Researcher: The target is phosphoribosyl-dephospho-CoA transferase from Gammaproteobacteria, possibly just one domain of it.

Target sequence: MTQPPVQVALQLSQQPWPWSWGITGSTGYALATGIPVIHADSDLDLLIRAPQPLSPDAFAAWQAQLSRALCRADTQVDTPEGGFALAEWLRDGKTLLKTRRGPRLVTDPWHREA

Starting nanobody, numbered sequentially: QVQLVESGGGLVQAGGSLRLSCTASGRTSSIAQIAWFRQAPGKEREFLATVNWSSGSTYYMDSVKGRFTISRDKGKNTVYLQMDSLKPEDTAVYYCTAYVRDGYIQLYWGQGTQVTVSS

Here is the predicted structure of the unmutated complex.
Amino acid sequence: MTQPPVQVALQLSQQPWPWSWGITGSTGYALATGIPVIHADSDLDLLIRAPQPLSPDAFAAWQAQLSRALCRADTQVDTPEGGFALAEWLRDGKTLLKTRRGPRLVTDPWHREA
Amino acid sequence: QVQLVESGGGLVQAGGSLRLSCTASGRTSSIAQIAWFRQAPGKEREFLATVNWSSGSTYYMDSVKGRFTISRDKGKNTVYLQMDSLKPEDTAVYYCTAYVRDGYIQLYWGQGTQVTVSS
Repeated sequence: MTQPPVQVALQLSQQPWPWSWGITGSTGYALATGIPVIHADSDLDLLIRAPQPLSPDAFAAWQAQLSRALCRADTQVDTPEGGFALAEWLRDGKTLLKTRRGPRLVTDPWHREA
Repeated sequence: QVQLVESGGGLVQAGGSLRLSCTASGRTSSIAQIAWFRQAPGKEREFLATVNWSSGSTYYMDSVKGRFTISRDKGKNTVYLQMDSLKPEDTAVYYCTAYVRDGYIQLYWGQGTQVTVSS
């Protein structure tokens, strides 16, 4: 339970963030079950639930902390319109939004098409 | 949605024993595991032991194996840490944490209970 992905998640959990978030992927499975499926070089998979637009500064702070982390970490942000990769959106100002009707290139992941 | 409250800390002489309690409330049916950590002044939080909520299976760090015992009582929504053969280096704030399922794993912390072991 002290592998790098777990340590990074624990450090994140000791800080306030303006959103609900959690751990997915193999690290999430290991924490839920106690089965040691995590390797020292495993990636950390994270999910942010963002039903409303949130501050880009807070997203940037989150991503900056992960860039200093002991392991690679990937954050997906879930909006009512679909999910997107946080790093891509922050880097490019646009991202591929994974909607139930397929992927769509957007600049505003919360924008609902009428 | 899960609140955790630690209790049972205090002052004890080296070689003595204490039993800590961590009582959970809220959506306790979603708890996967409860773990104990400690934090000495100026140090990072240190993982000590965990118990699987449903199975009761346990895991301990080598530093406390044989001296500390984690157990749970699901009927009381409580996890215990029995600490025996206490040493001054065990002095710390002890925290429990819950790993909670909600489509992903969320982490919740208690506010901590102070344990002070005098020489």

Modeller: Every structure and outcome here is a computed prediction, with no laboratory measurement behind it.

Researcher: What does N52Q/D102K do to the nanobody? Asn52 in CDR2 hydrogen-bonds to the backbone of target Thr33. Asp102 in CDR3 has a salt bridge and a backbone hydrogen bond with target Arg49.

Modeller: The mutant ranks far worse than the starting design, which remains the baseline. Gln52 only grazes the target and Lys102 finds no stable partner, although binder Arg101 now touches target Ala32. Putting a positive charge near Arg49 is plausibly costly, but either substitution could be responsible.

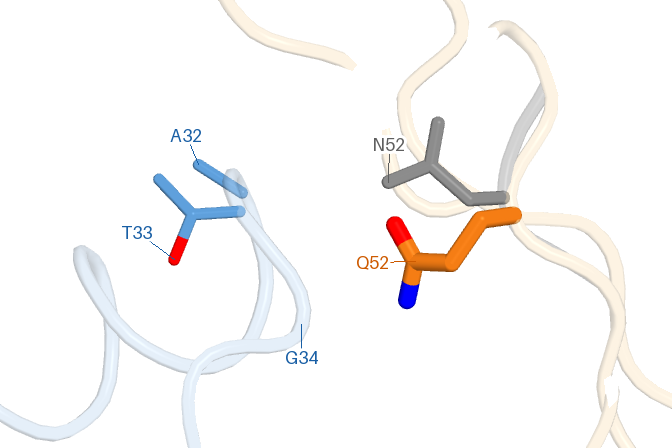
N52Q near target Ala32, Thr33 and Gly34, with the old side chain gray, the new one orange and target residues blue. Only one of the repeated predictions is pictured each time, with dashes for its possible hydrogen bonds; some don't hold up in repeat predictions, and the text doesn't count them.

Researcher: And Y104W? Tyr104 in CDR3 lies against target Trp21, Gly22, Leu47 and Arg49, and hydrogen-bonds to that arginine.

Modeller: Computed binding goes down sharply, and the model cannot place the nanobody reliably. Tryptophan's larger ring system may be too bulky for this patch.

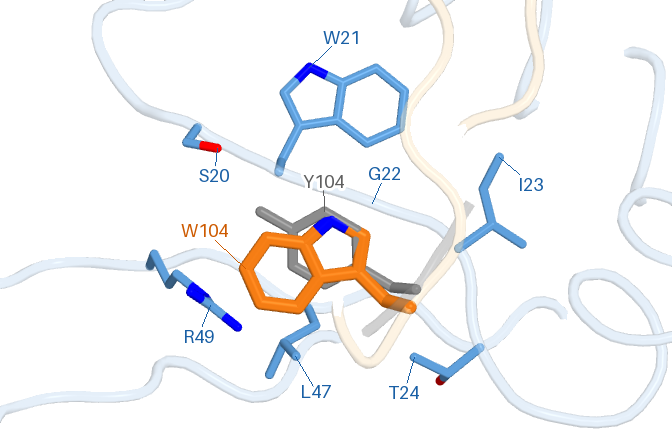
Y104W among target residues Ser20 to Thr24, Leu47 and Arg49.

Researcher: What about G103A, in the same loop? Gly103 only brushes target Arg49.

Modeller: The predicted effect is strongly negative, with no trustworthy binding arrangement. So faint a contact doesn't explain that. Glycine allows backbone angles that are unfavorable for other residues, and the loop may need them here.

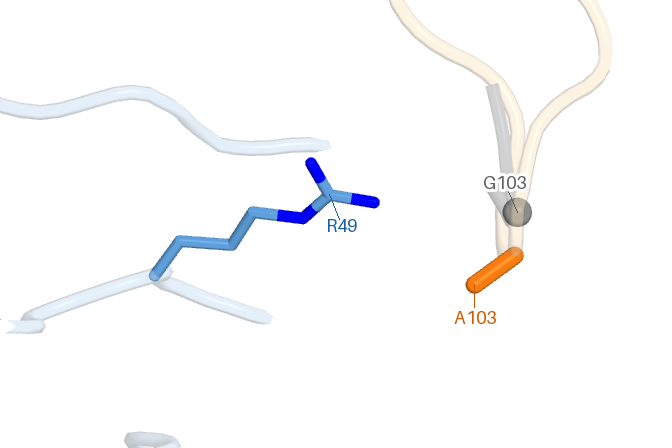
G103A beside target Arg49.

Researcher: How does D102P fare? It replaces the aspartate paired with target Arg49.

Modeller: By the model, it is much less likely to bind, and its position on the target becomes uncertain. Proline removes the negative charge and restricts the backbone, so the damage could come from the lost salt bridge, a distorted loop or both.

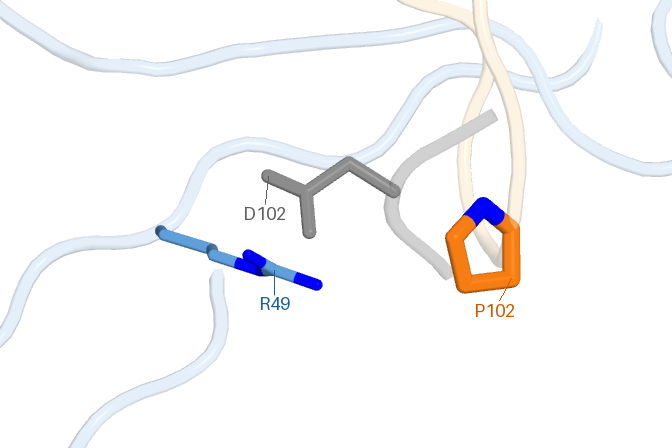
D102P overlaid on the baseline's pose, next to target Arg49.

Researcher: What happens with Q33R in CDR1? The binder's Gln33 skims the target from Ala30 to Gly34.

Modeller: It ranks better and becomes the baseline. Arg33 rests against target Ala32 and Thr33 and hydrogen-bonds to the Thr33 backbone. Binder Asn52 gives up its own bond to that backbone, and binder Ile105 loses side-chain packing with target Ile23. This is the end of a target helix, where exposed carbonyl oxygens probably suit a long, positively charged hydrogen-bond donor.

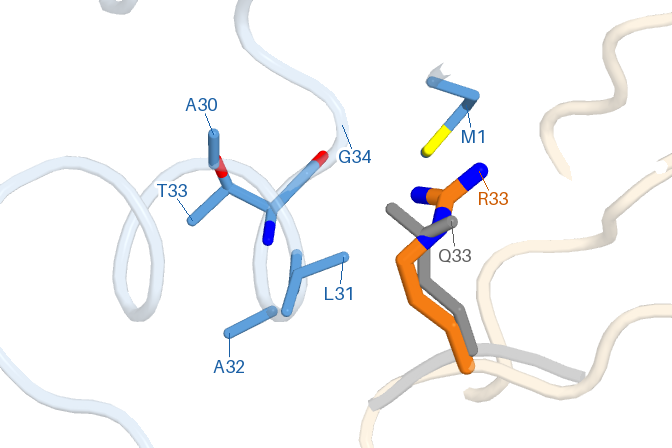
Q33R with target Met1 and Ala30 to Gly34.

Researcher: Take I105K/Q106F, both in CDR3. Ile105 makes a backbone-to-backbone hydrogen bond with target Ile23 and contacts target Gly28, Leu31 and Ala32. Gln106 lightly touches the target from Ser20 to Gly22.

Modeller: The pair is expected to reduce affinity greatly, and no convincing complex emerges. Burying a charged lysine against that nonpolar helix face is a likely problem, though the phenylalanine's share can't be separated out.

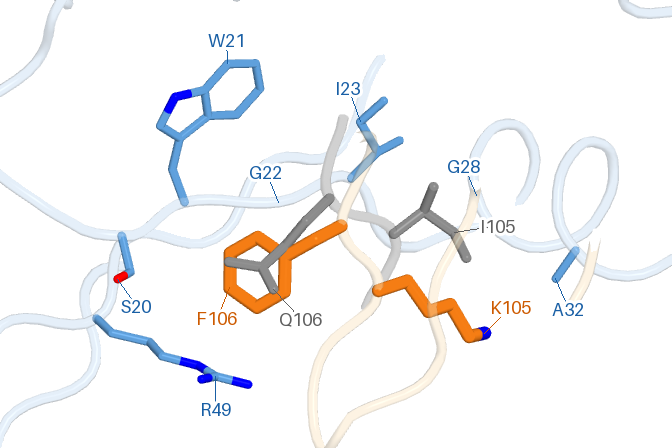
I105K/Q106F with target Ser20 to Ile23, Gly28, Ala32 and Arg49.

Researcher: And A32Y? The binder's Ala32, in CDR1, sits against the target's own Ala32.

Modeller: That mutant ranks far worse, without a dependable placement. Alanines in contact suggest a close approach between the chains, which may leave no room for a tyrosine ring.

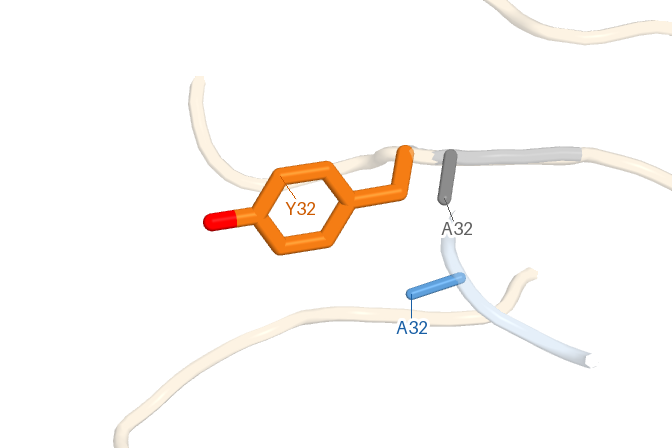
The binder substitution A32Y opposite target Ala32.

Researcher: What does L107R do? Leu107 in CDR3 nestles against target Leu10, Ser13 and Ile23.

Modeller: The predicted effect is large and negative, and the model settles on no clear binding mode. The site is mostly hydrophobic, so arginine would probably shed water without finding a compensating charge.

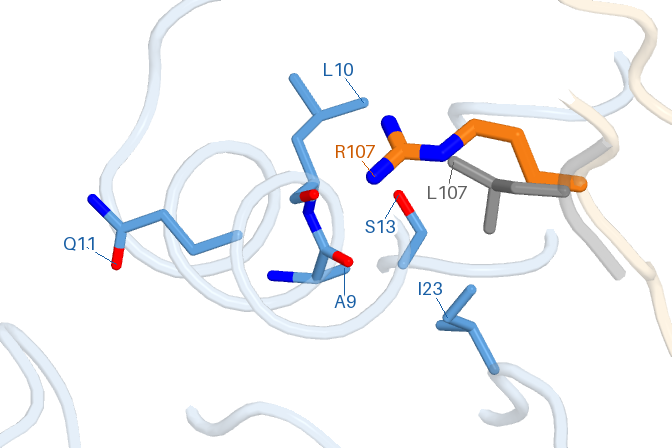
L107R overlaid on the baseline's pose, near target Ala9, Leu10, Gln11, Ser13 and Ile23.

Researcher: How about T50F/L107Y? Thr50 in CDR2 has only glancing contact with target Met1, and Leu107 meets target Leu10, Ser13 and Ile23.

Modeller: Computed binding drops steeply, and the docking is again uncertain. Both substitutions add an aromatic ring, so crowding is plausible at either position. The baseline still carries only Q33R.

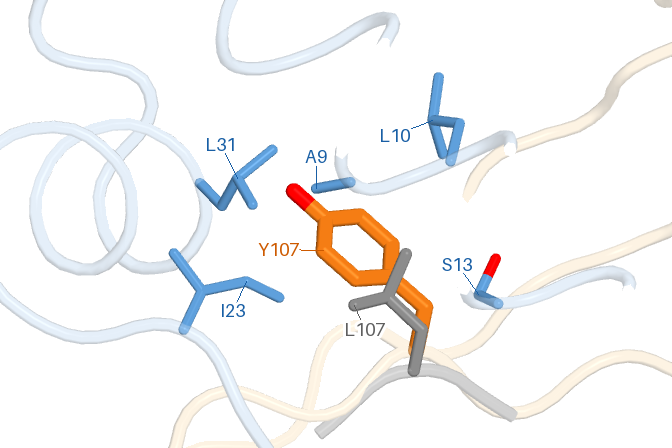
L107Y overlaid on the baseline's pose, near target Ala9, Leu10, Ser13, Ile23 and Leu31.

Researcher: What about Y104P? In this baseline, Tyr104 covers target Trp21, Gly22, Thr24, Leu47 and Arg49, with a hydrogen bond to Arg49.

Modeller: The model finds it more likely to bind, so Pro104 joins Arg33 in the baseline. Proline still meets target Gly22, Leu47 and Arg49, but the other contacts and the hydrogen bond go, as does binder Ile105's contact with target Leu31. The contacts alone don't explain the gain. Proline may hold CDR3 in a suitable shape while offering a compact nonpolar surface.

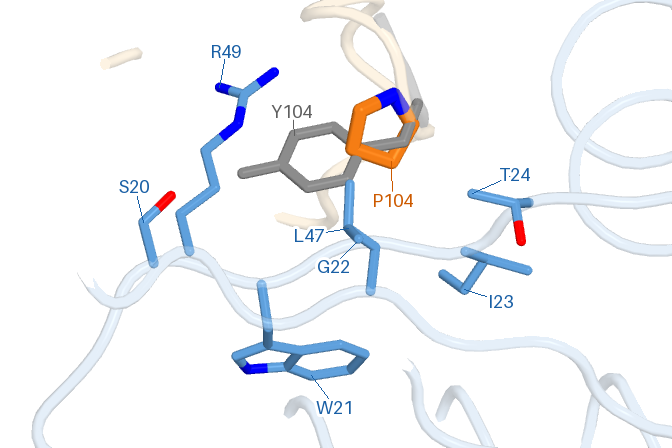
Y104P among target residues Ser20 to Thr24, Leu47 and Arg49.

Researcher: And L107V? The leucine still touches target Leu10, Ser13 and Ile23.

Modeller: It is expected to enhance affinity, and it is carried forward. Val107 keeps target Leu10 and Ser13 but no longer reaches Ile23. Nothing is added, so the reason is unclear. A shorter hydrophobic side chain may fit more easily, or valine's preference for an extended backbone may steady the loop.

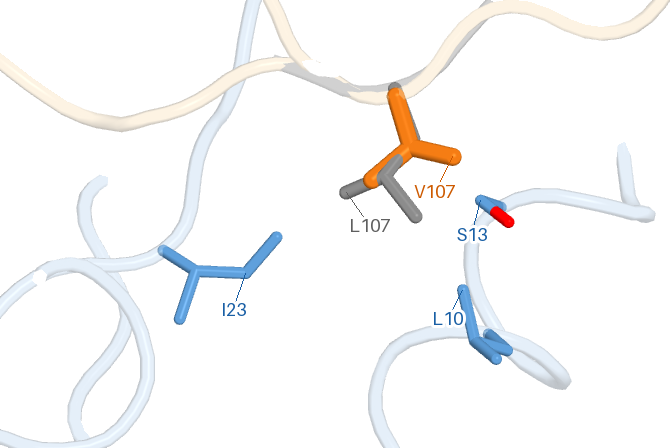
L107V with target Leu10, Ser13 and Ile23.

Researcher: From there, what does V107R do, replacing the valine against target Leu10 and Ser13?

Modeller: It ranks far worse than the baseline, and the model loses confidence in the complex. Arginine has now fared badly in both backgrounds, which supports the idea that a long, charged side chain doesn't suit this site.

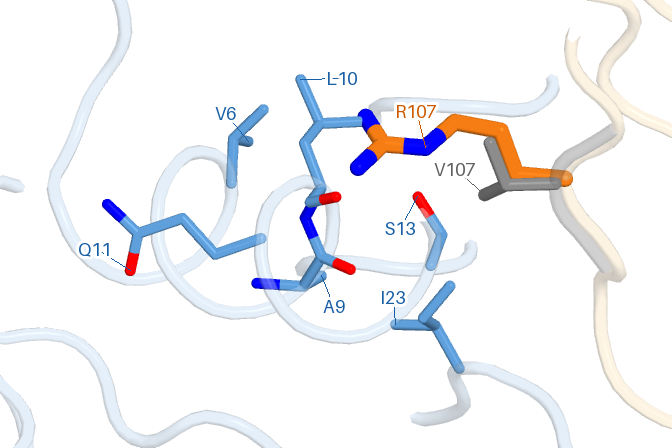
V107R overlaid on the baseline's pose, near target Val6, Ala9, Leu10, Gln11, Ser13 and Ile23.

Researcher: How does P104G compare? Pro104 rests on target Gly22, Leu47 and Arg49.

Modeller: Predicted binding falls a long way, with no well-defined position on the target. Glycine removes the packing surface and loosens the backbone. Since tyrosine is tolerated here, rigidity is unlikely to be the whole story, and the patch probably also needs a side chain of suitable shape to cover it.

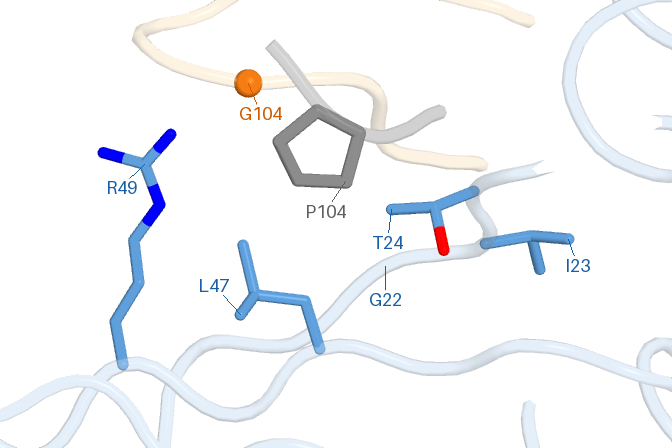
P104G overlaid on the baseline's pose, near target Gly22, Ile23, Thr24, Leu47 and Arg49.

Researcher: What happens with N52L/Y99F? Asn52 now just grazes target Ala32 and Thr33, while Tyr99 in CDR3 leans on target Leu31.

Modeller: The predicted effect is positive, and both substitutions enter the baseline. Leu52 lies against target Thr33 and Gly34, and Phe99 contacts target Met1 and Leu10 as well as Leu31. Binder Arg33 also shifts, leaving target Ala32 and Thr33 to touch Leu31 and hydrogen-bond to the backbones of Ala30 and Leu31. Losing the hydroxyl may let the ring settle among hydrophobic residues, and leucine may pack better than an asparagine without a partner. Neither substitution can be credited alone.

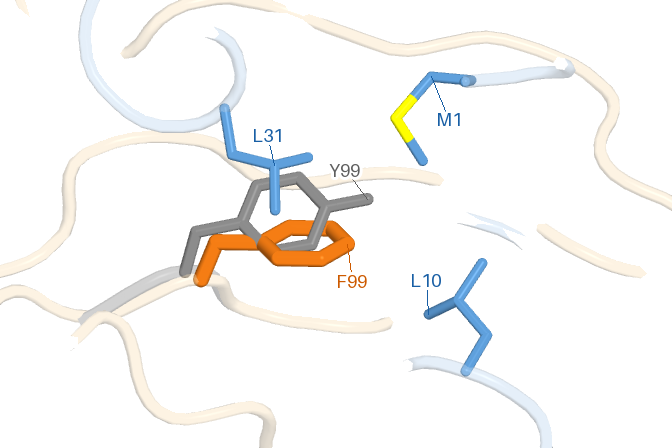
Y99F with target Met1, Leu10 and Leu31.

Researcher: And F99N, replacing the ring that sits among target Met1, Leu10 and Leu31?

Modeller: This mutant is far less likely to bind, by the model, and has no reliable placement. A small polar amide probably cannot fill the hydrophobic space that either tyrosine or phenylalanine occupies.

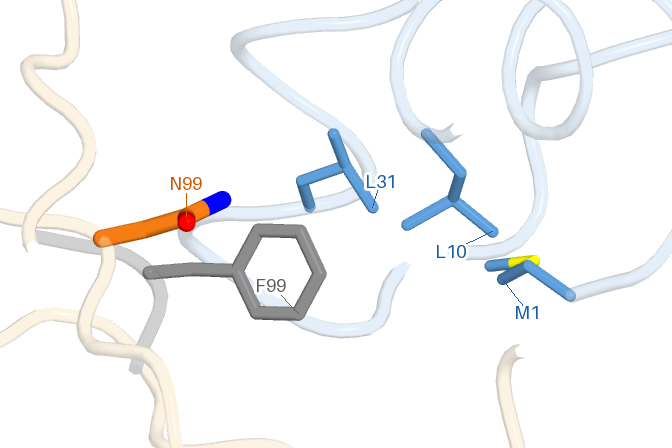
F99N with target Met1, Leu10 and Leu31.

Researcher: What about P104I/V107Y? Pro104 contacts target Gly22, Leu47 and Arg49, and Val107 now rests only on target Ser13.

Modeller: It ranks much worse, so the baseline stays. Yet Ile104 keeps proline's contacts and adds target Thr24, while Tyr107 touches target Ala9, Leu10, Ser13 and Ile23. Binder Ile105 regains target Ile23 and Leu31, and binder Gln106 bonds to the backbone of target Trp21, although binder Trp109 loses its packing against target Ser13. These mostly added contacts don't account for the drop. Lost loop rigidity or strain from the larger side chains might, but the substitutions can't be disentangled.

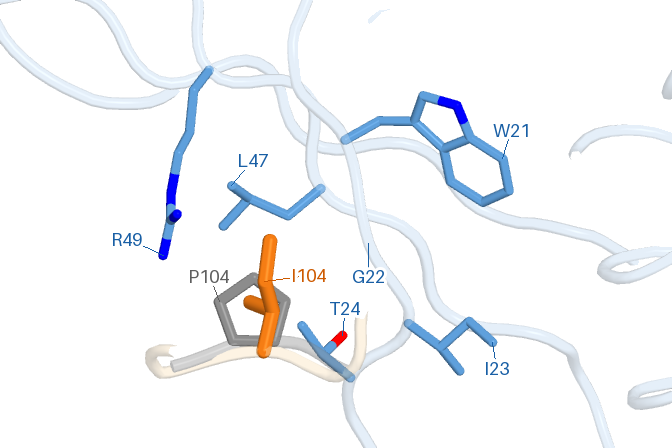
P104I among target residues Trp21 to Thr24, Leu47 and Arg49.

Researcher: Which design comes out best overall?

Modeller: The one carrying Q33R/N52L/Y99F/Y104P/L107V. It ranks far better than the start, and its predicted interface is confident.

Final sequence: QVQLVESGGGLVQAGGSLRLSCTASGRTSSIARIAWFRQAPGKEREFLATVLWSSGSTYYMDSVKGRFTISRDKGKNTVYLQMDSLKPEDTAVYYCTAFVRDGPIQVYWGQGTQVTVSS

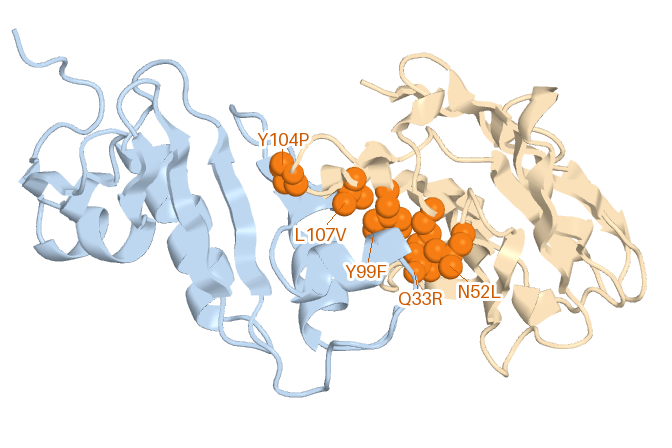
The final complex, with the target pale blue, the binder pale orange and side chains that differ from the start as orange spheres.

Researcher: So what does this target want from a binder?

Modeller: The predictions favor a closely fitted CDR3. That means an aromatic residue at binder position 99, with phenylalanine against target Met1, Leu10 and Leu31, and acidic Asp102 paired with target Arg49. They favor glycine at 103, proline at 104 over target Gly22 and Leu47, and a small hydrophobic valine at 107 beside target Ser13. Nonpolar Ile105 stays against the target helix while its backbone bonds to target Ile23.

Outside CDR3, they favor a small binder Ala32 and an Arg33 that donates hydrogen bonds to the end of the target helix, with Leu52 alongside, though that leucine is only assessed together with Phe99. The framework contributes contacts that no mutant probes: binder Phe37, Phe47 and Met61 cover the target's N-terminal region, while binder Arg45 and Trp109 meet the helix around target Ser13 and Gln14.

The predictions disfavor arginine at binder position 107, a small polar residue at 99, proline at 102, alanine at 103, tryptophan or glycine at 104, and a bulky ring at 32. Lysine at 102 or 105 and tyrosine at 107 are also suspect, though they appear only in paired substitutions. Throughout, a good fit and a suitable loop shape seem to matter more than extra contacts.